Engineer: The target is a bacterial (2Fe-2S) ferredoxin domain-containing protein, with this sequence: MEIDAELEAAARAAGVGRGEKHIFLCADASKPKCCDPAIGLQSWDFLKRRLGELGKEAPLILRTKADCLRVCIRGPVAVVYPDGVWYHSCTPEVLDRVVTEHLLGGSPVEEFRIRA

The starting design is a 79-residue minibinder: SMSDVQIEVGLMVQLLEAIKRGDKDAAREFERYADEKYEKIIAALEENEEDNEELEEIKSRLKGLLMFKREYRRIVRAQ

Backbone model:
Amino acid sequence: MEIDAELEAAARAAGVGRGEKHIFLCADASKPKCCDPAIGLQSWDFLKRRLGELGKEAPLILRTKADCLRVCIRGPVAVVYPDGVWYHSCTPEVLDRVVTEHLLGGSPVEEFRIRA
Amino acid sequence: SMSDVQIEVGLMVQLLEAIKRGDKDAAREFERYADEKYEKIIAALEENEEDNEELEEIKSRLKGLLMFKREYRRIVRAQ
Repeated sequence: MEIDAELEAAARAAGVGRGEKHIFLCADASKPKCCDPAIGLQSWDFLKRRLGELGKEAPLILRTKADCLRVCIRGPVAVVYPDGVWYHSCTPEVLDRVVTEHLLGGSPVEEFRIRA
Repeated sequence: SMSDVQIEVGLMVQLLEAIKRGDKDAAREFERYADEKYEKIIAALEENEEDNEELEEIKSRLKGLLMFKREYRRIVRAQ
């Protein structure tokens, strides 16, 4: 699969390629298999606000709301790329540590990391 | 609809891991899935003309898909 010039331009406009890390959070309110939908939504709203508070000098961190990460226990579940690090129990408190320690600080939060 | 732009992130992760192991069927499936979702997301973006929460969600799905396509390229080039 090759990204052509139009796709690459669209990716740059969307911030892809400038972001150093990308977090995917399972927060599908319509399919609450991994956690209470209200907790999932709360965590997603927190993550959006927390990343939006970063200033211009901070690295670009991308976020995506995922509908299914195929890890259906101890939700909300998140995964960070390119690192390939998965997290369970992603409440706002845990996500704050993930943003601060891992996404900005480079050190995965081992306490909540899912080992494959 | 929003279901059309949903991305099965778990599936894409599983495909990327298989591609790392040299699974050519996984690579073809990744490309087919990514192309299908790209078209649906672009169509949804064209249909949604107002800056609202639905548009933000569609854009978020596009960013995620493009990140996975970038990871795919990185893995393939390393082989």

Where does it sit?

Analyst: Across target strands bearing H22, F24, R63 to A66, Y81 and W86, and the loop from D67 to R70. Binder helices 1 and 3 make most of the contact. All structures and outcomes here are computed predictions, untested by experiment.

Engineer: Does E8D/M67T in the binder reduce binding?

Analyst: No, predicted binding increases greatly. The shorter D8, in the loop before helix 1, keeps the salt bridge to target R70. On helix 3, T67 still meets target H22 and F24, but trades methionine's contact with Y81 for a hydrogen bond to H22. Binder F68 now reaches target Y81, and binder E57 pairs with target R63. Either mutation could be responsible. This becomes the template, the best design so far, on which the next round builds.

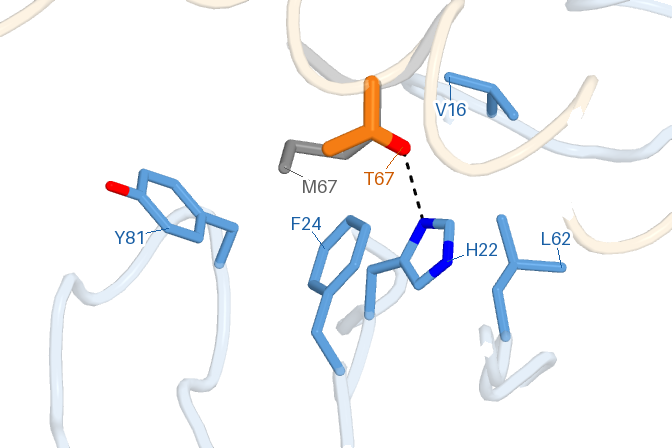
M67T with target V16, H22, F24, L62 and Y81, showing the old side chain in gray, the new in orange and target residues in blue. The close-ups each come from a single predicted structure, whose polar contacts are dashed; the text counts only contacts that most of the models share.

Engineer: Any binding penalty from Y38H/K69Y?

Analyst: None predicted, and no bonus either. H38 on helix 2 keeps contact with target L7 and adds I3. Y69 on helix 3 exchanges a salt bridge to target D4 for a hydrogen bond and rests against target M1. The template stays.

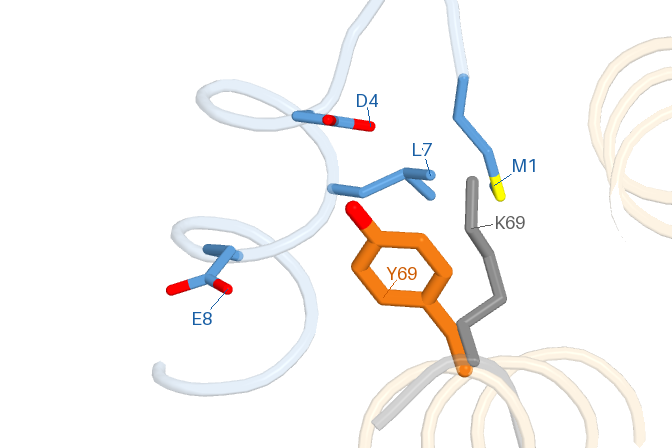
K69Y with target M1, D4, L7 and E8.

Engineer: Give a verdict on D8A/Y38I: tighter, looser, or the same?

Analyst: Much looser, as modelled. Alanine cannot form D8's salt bridge to target R70, and isoleucine replaces the ring against target L7. The variant cannot be placed reliably, so blaming the lost charge is an inference.

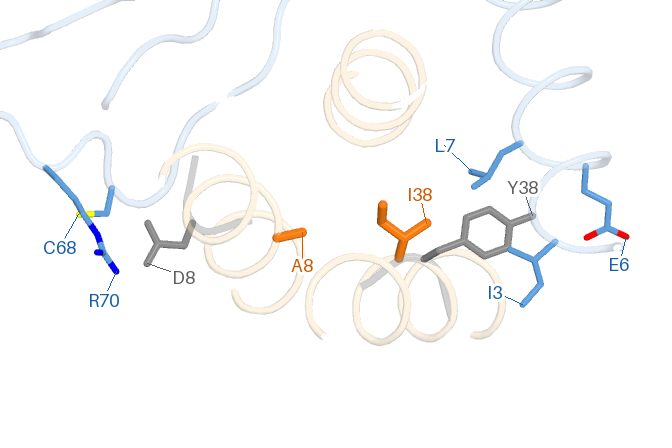
D8A/Y38I laid onto the template's pose, with target I3, E6, L7, C68 and R70.

Engineer: Does I7V/D8L favour binding or disfavour it?

Analyst: It strongly disfavours it in the prediction. No dependable binding position emerges. Binder I7 only grazes target D67, so removing the acid that faces target R70 is again the likelier cause.

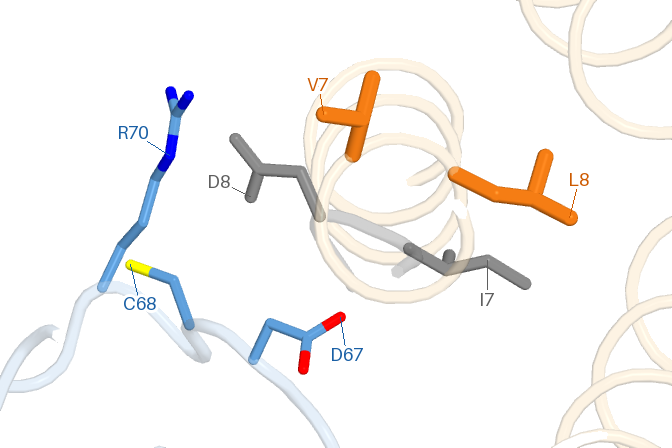
I7V/D8L laid onto the template's pose, with target D67, C68 and R70.

Engineer: Is G64L/T67H stronger or weaker than the template?

Analyst: Far weaker, by prediction, and its placement is uncertain. Binder G64 lies just against target H22, F24 and T64, where leucine may not fit. Histidine also replaces the hydroxyl bonded to target H22, so either mutation could hurt.

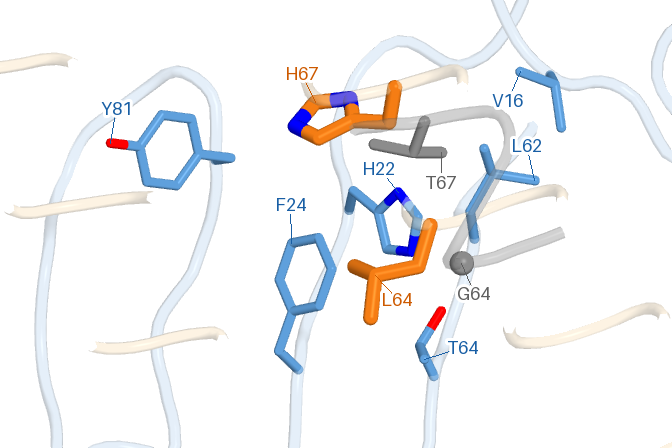
G64L/T67H with target V16, H22, F24, L62, T64 and Y81.

Engineer: Does V13I/K63L reduce binding?

Analyst: No, computed binding increases. I13 on helix 1 offers a larger hydrophobic group to the same target rings, Y81 and W86. On helix 3, a lysine that skims target V16, H22 and L62 becomes a leucine seated against A11. Binder Q14 also settles against target R70. Better nonpolar packing is a plausible reason, and both mutations enter the template.

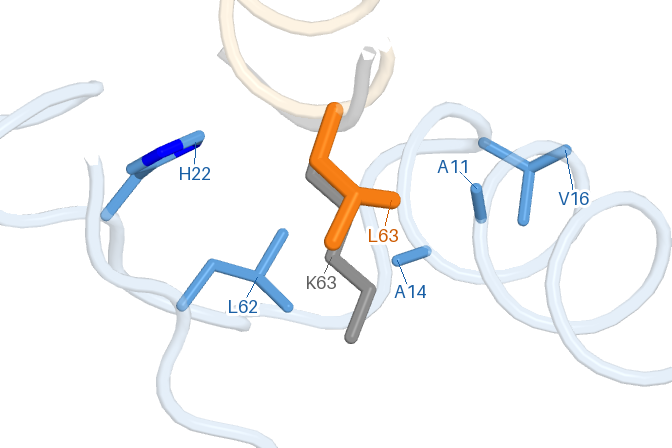
K63L with target A11, A14, V16, H22 and L62.

Engineer: Any penalty from I13W/G64F?

Analyst: Yes, a large predicted penalty. Big rings replace the isoleucine against target Y81 and W86 and the glycine beside target F24. Crowding seems likely, though there is no trustworthy arrangement to inspect.

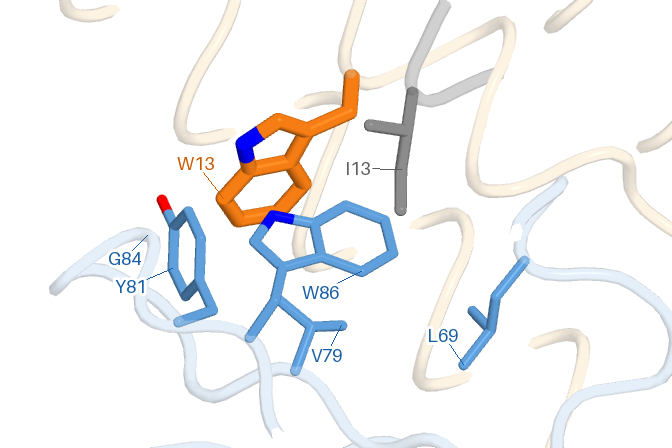
I13W with target L69, V79, Y81, G84 and W86.

Engineer: Your verdict on G10I/F68M?

Analyst: Looser, as modelled. Binder G10 makes a backbone hydrogen bond with target C68, which isoleucine loses while touching target L69, R70 and W86. M68 keeps phenylalanine's partners, target F24 and Y81. A hydrogen bond from binder S60 to target T64 also goes, so the added packing may not repay the lost bonds.

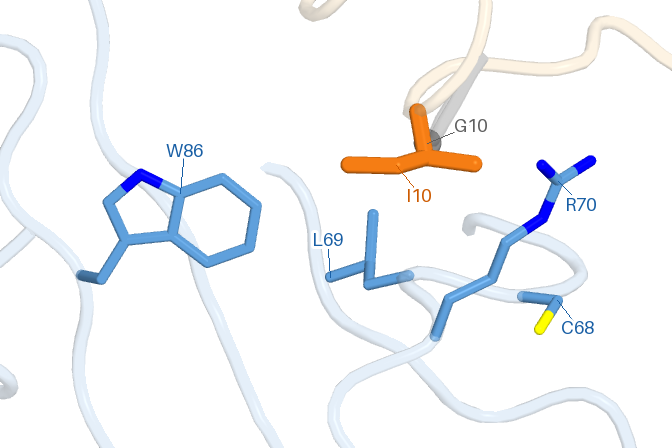
G10I with target C68, L69, R70 and W86.

Engineer: Does L62A/E71R favour binding or disfavour it?

Analyst: The prediction disfavours it. Binder L62 has no lasting target partner, and alanine only brushes target L7. R71 lies against target Y81 as the glutamate does. The contacts don't explain this result.

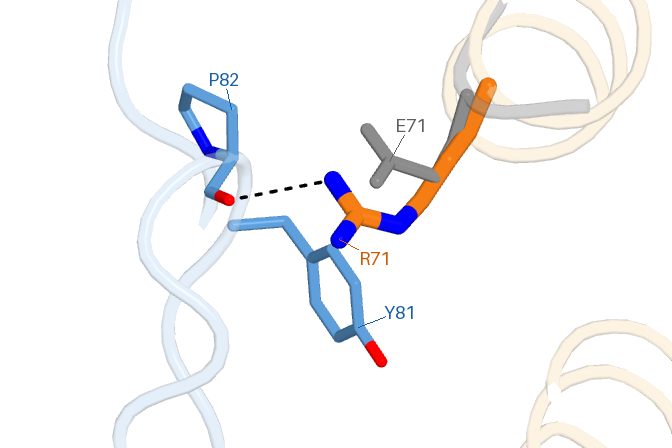
E71R with target Y81 and P82.

Engineer: Is V9K/K59M a stronger or weaker binder?

Analyst: It is expected to be far weaker, and finds no reliable placement. Binder V9 sits among target F24, A66 and L69, whereas binder K59 has no consistent contact. Putting a charge into that hydrophobic patch is probably the main cost.

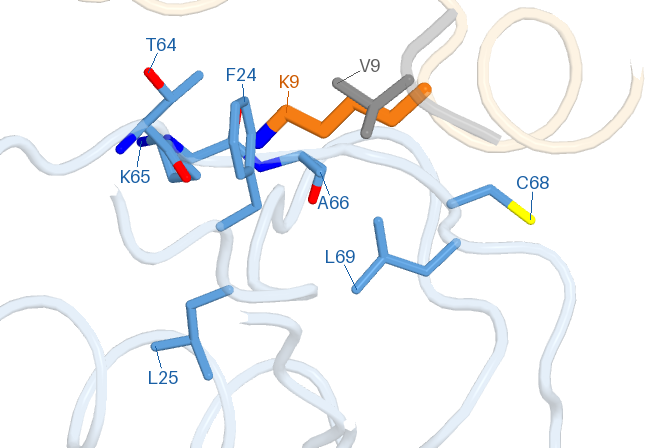
V9K laid onto the template's pose, with target F24, L25, T64, K65, A66, C68 and L69.

Engineer: Does T67R/R70S reduce binding?

Analyst: Yes, predicted binding drops. R67 reaches target Y81 and the backbone of E20 but loses threonine's hydrogen bond to H22. The binder's own R70 touches target G17, a contact serine gives up. Either loss could matter.

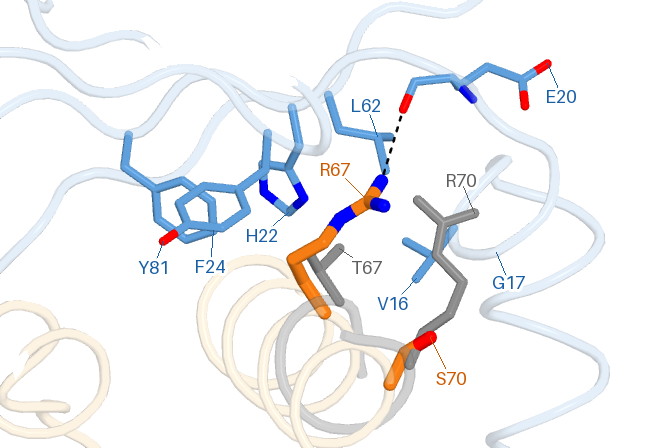
T67R/R70S with target V16, G17, E20, H22, F24, L62 and Y81.

Engineer: Any penalty from T67F/E71V?

Analyst: Yes, a heavy one is predicted. F67 lies against target F24 and Y81 but leaves H22, having no hydroxyl to offer it. V71 loses the glutamate's contact with target Y81. This round cannot separate the two effects.

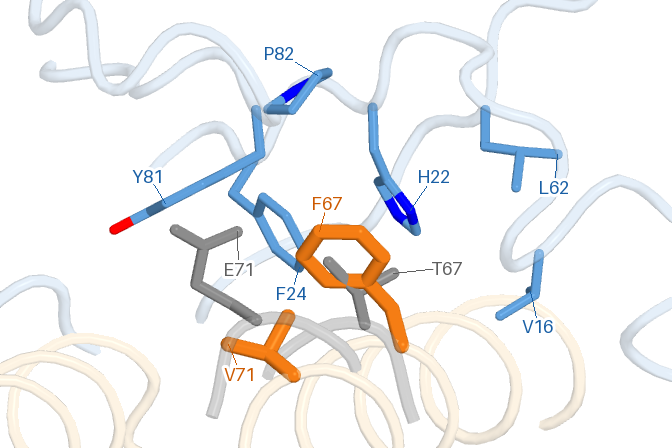
T67F/E71V with target V16, H22, F24, L62, Y81 and P82.

Engineer: Tighter, looser or the same with E53G/E57L?

Analyst: Looser, as computed. Glycine removes the salt bridge to target K48 and may destabilise helix 3. Binder E57 lightly touches target W44, R63 and K65, while leucine finds no regular partner. Acids seem to suit this basic patch.

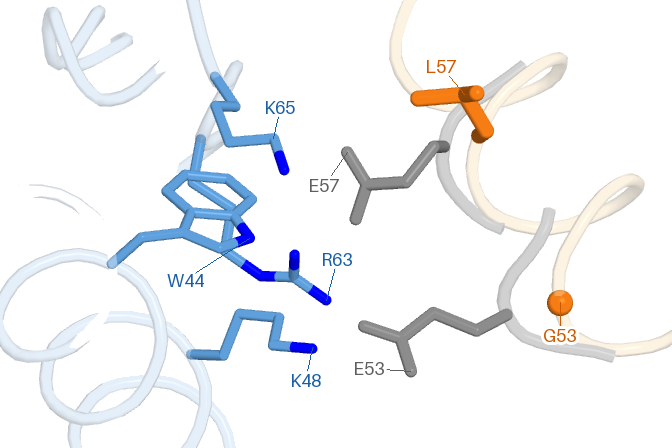
E53G/E57L with target W44, K48, R63 and K65.

Engineer: Does I7Y/G10Q favour binding or disfavour it?

Analyst: Disfavours it, the prediction says. Y7 gains only glancing contact with target T64 and D67. Q10 leans on target L69 and R70 but loses glycine's backbone bond to C68, and binder Q14 lets go of target R70. That echoes G10I.

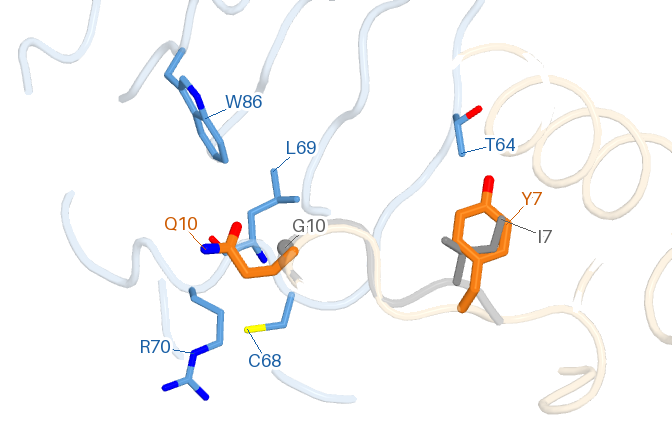
I7Y/G10Q with target T64, C68, L69, R70 and W86.

Engineer: Is V9F/L11M stronger or weaker than the template?

Analyst: Stronger, by prediction. F9 keeps target F24 and A66 and reaches T64 in place of L69. M11 lies along target R70, which leucine hardly reaches. The ring may fill the hydrophobic patch better, and flexible methionine may fit the arginine's long chain. Neither earns sole credit, and both join the template.

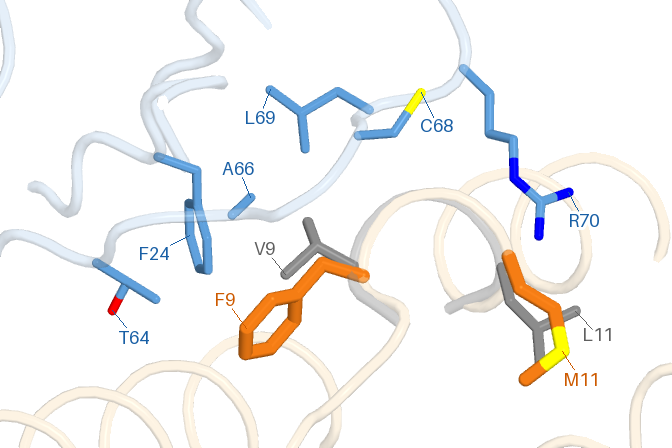
V9F/L11M with target F24, T64, A66, C68, L69 and R70.

Engineer: Does M11Y/G64Y reduce binding?

Analyst: Yes, modelled binding falls sharply, leaving the placement uncertain. Tyrosines replace the methionine against target R70 and the glycine near target H22, F24 and T64. Like G64L and G64F, this suggests too little room at binder position 64, though each comes with another mutation.

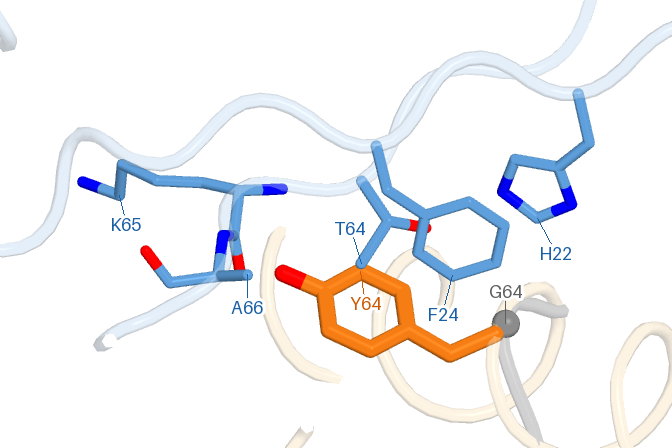
G64Y laid onto the template's pose, with target H22, F24, T64, K65 and A66.

Engineer: Any penalty from T67S/F68V?

Analyst: Yes, a large computed one. S67 retains the hydrogen bond to target H22 and contact with F24. V68 still touches target F24 but no longer reaches Y81. That points to the lost ring, though threonine's methyl may matter too.

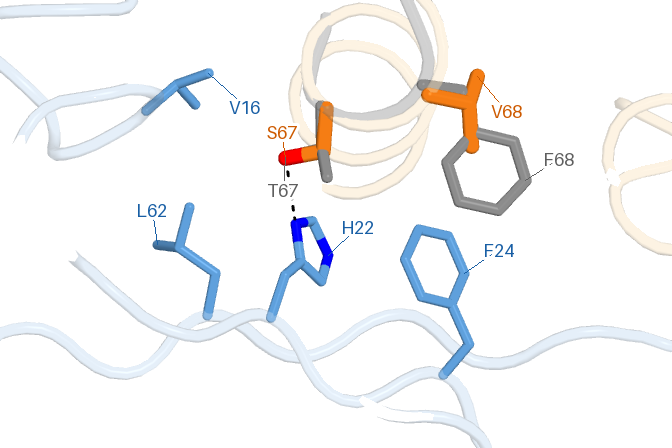
T67S/F68V with target V16, H22, F24 and L62, the old binder laid onto the new pose.

Engineer: What is the verdict on M11S/E71D?

Analyst: About the same predicted binding. S11 replaces packing against target R70 with a hydrogen bond to it, and the shorter acid D71 still meets target Y81. Keeping both partners may explain the tolerance. The template is unchanged.

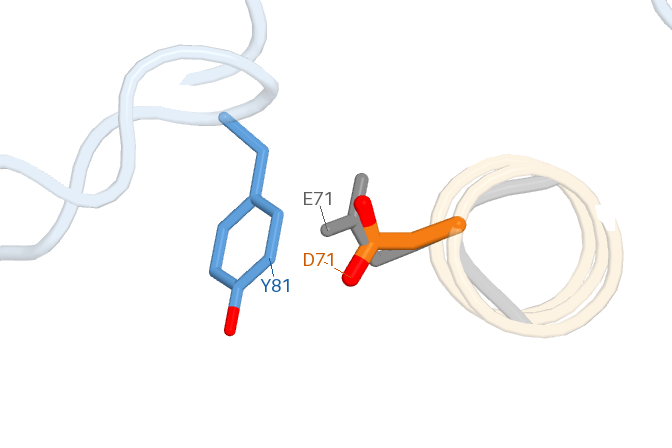
E71D with target Y81, the old binder laid onto the new pose.

Engineer: Does G10Y/R70K favour binding or disfavour it?

Analyst: Disfavours it, as modelled. Binder K70 preserves the salt bridge that arginine makes to target E20 in this template. Y10 contacts target L69 and R70 but loses the backbone bond to C68, and binder Q14 loses its hydrogen bond to target R70. Replacing glycine is again the likelier cause.

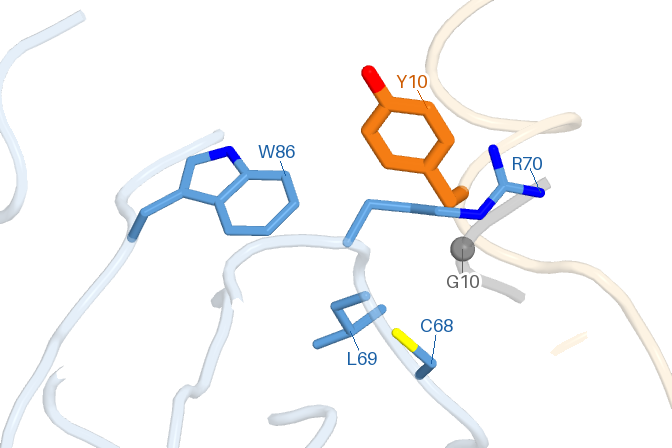
G10Y with target C68, L69, R70 and W86.

Engineer: Which design is best overall?

Analyst: The one carrying E8D/V9F/L11M/V13I/K63L/M67T. It ranks far above the start, with a confidently predicted interface. Its sequence is: SMSDVQIDFGMMIQLLEAIKRGDKDAAREFERYADEKYEKIIAALEENEEDNEELEEIKSRLLGLLTFKREYRRIVRAQ

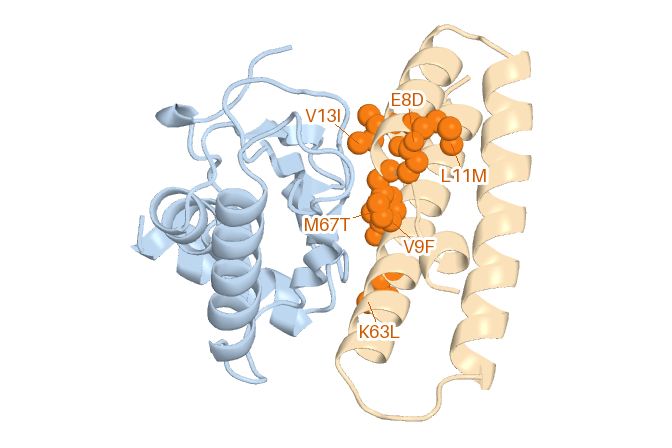
The final complex, with the target pale blue, the binder pale orange and side chains that differ from the start as orange spheres.

Engineer: So what does this target want from a binder?

Analyst: Around helix 1, the predictions favour an acid at binder position 8 for target R70, a hydrophobic group such as phenylalanine at 9 for target F24 and A66, and glycine at 10 for the backbone bond to target C68. Methionine or serine at 11 and glutamine at 14 engage target R70, while isoleucine at 13 covers target W86.

On helix 3, they favour glycine at 64, threonine at 67 for target H22, and an aromatic ring at 68 spanning target F24 and Y81, with an acid at 71 beside that tyrosine. Binder E53, E56 and R70 pair with target K48, R63 and E20 respectively, and binder S60 hydrogen-bonds to target R63 and T64.

They argue against removing the acids at binder positions 8 and 53, a charge at 9, bulk at 10, 64 or 67, tryptophan at 13, and a small side chain at 68. Because the mutations come in pairs, each preference for a single position remains an inference.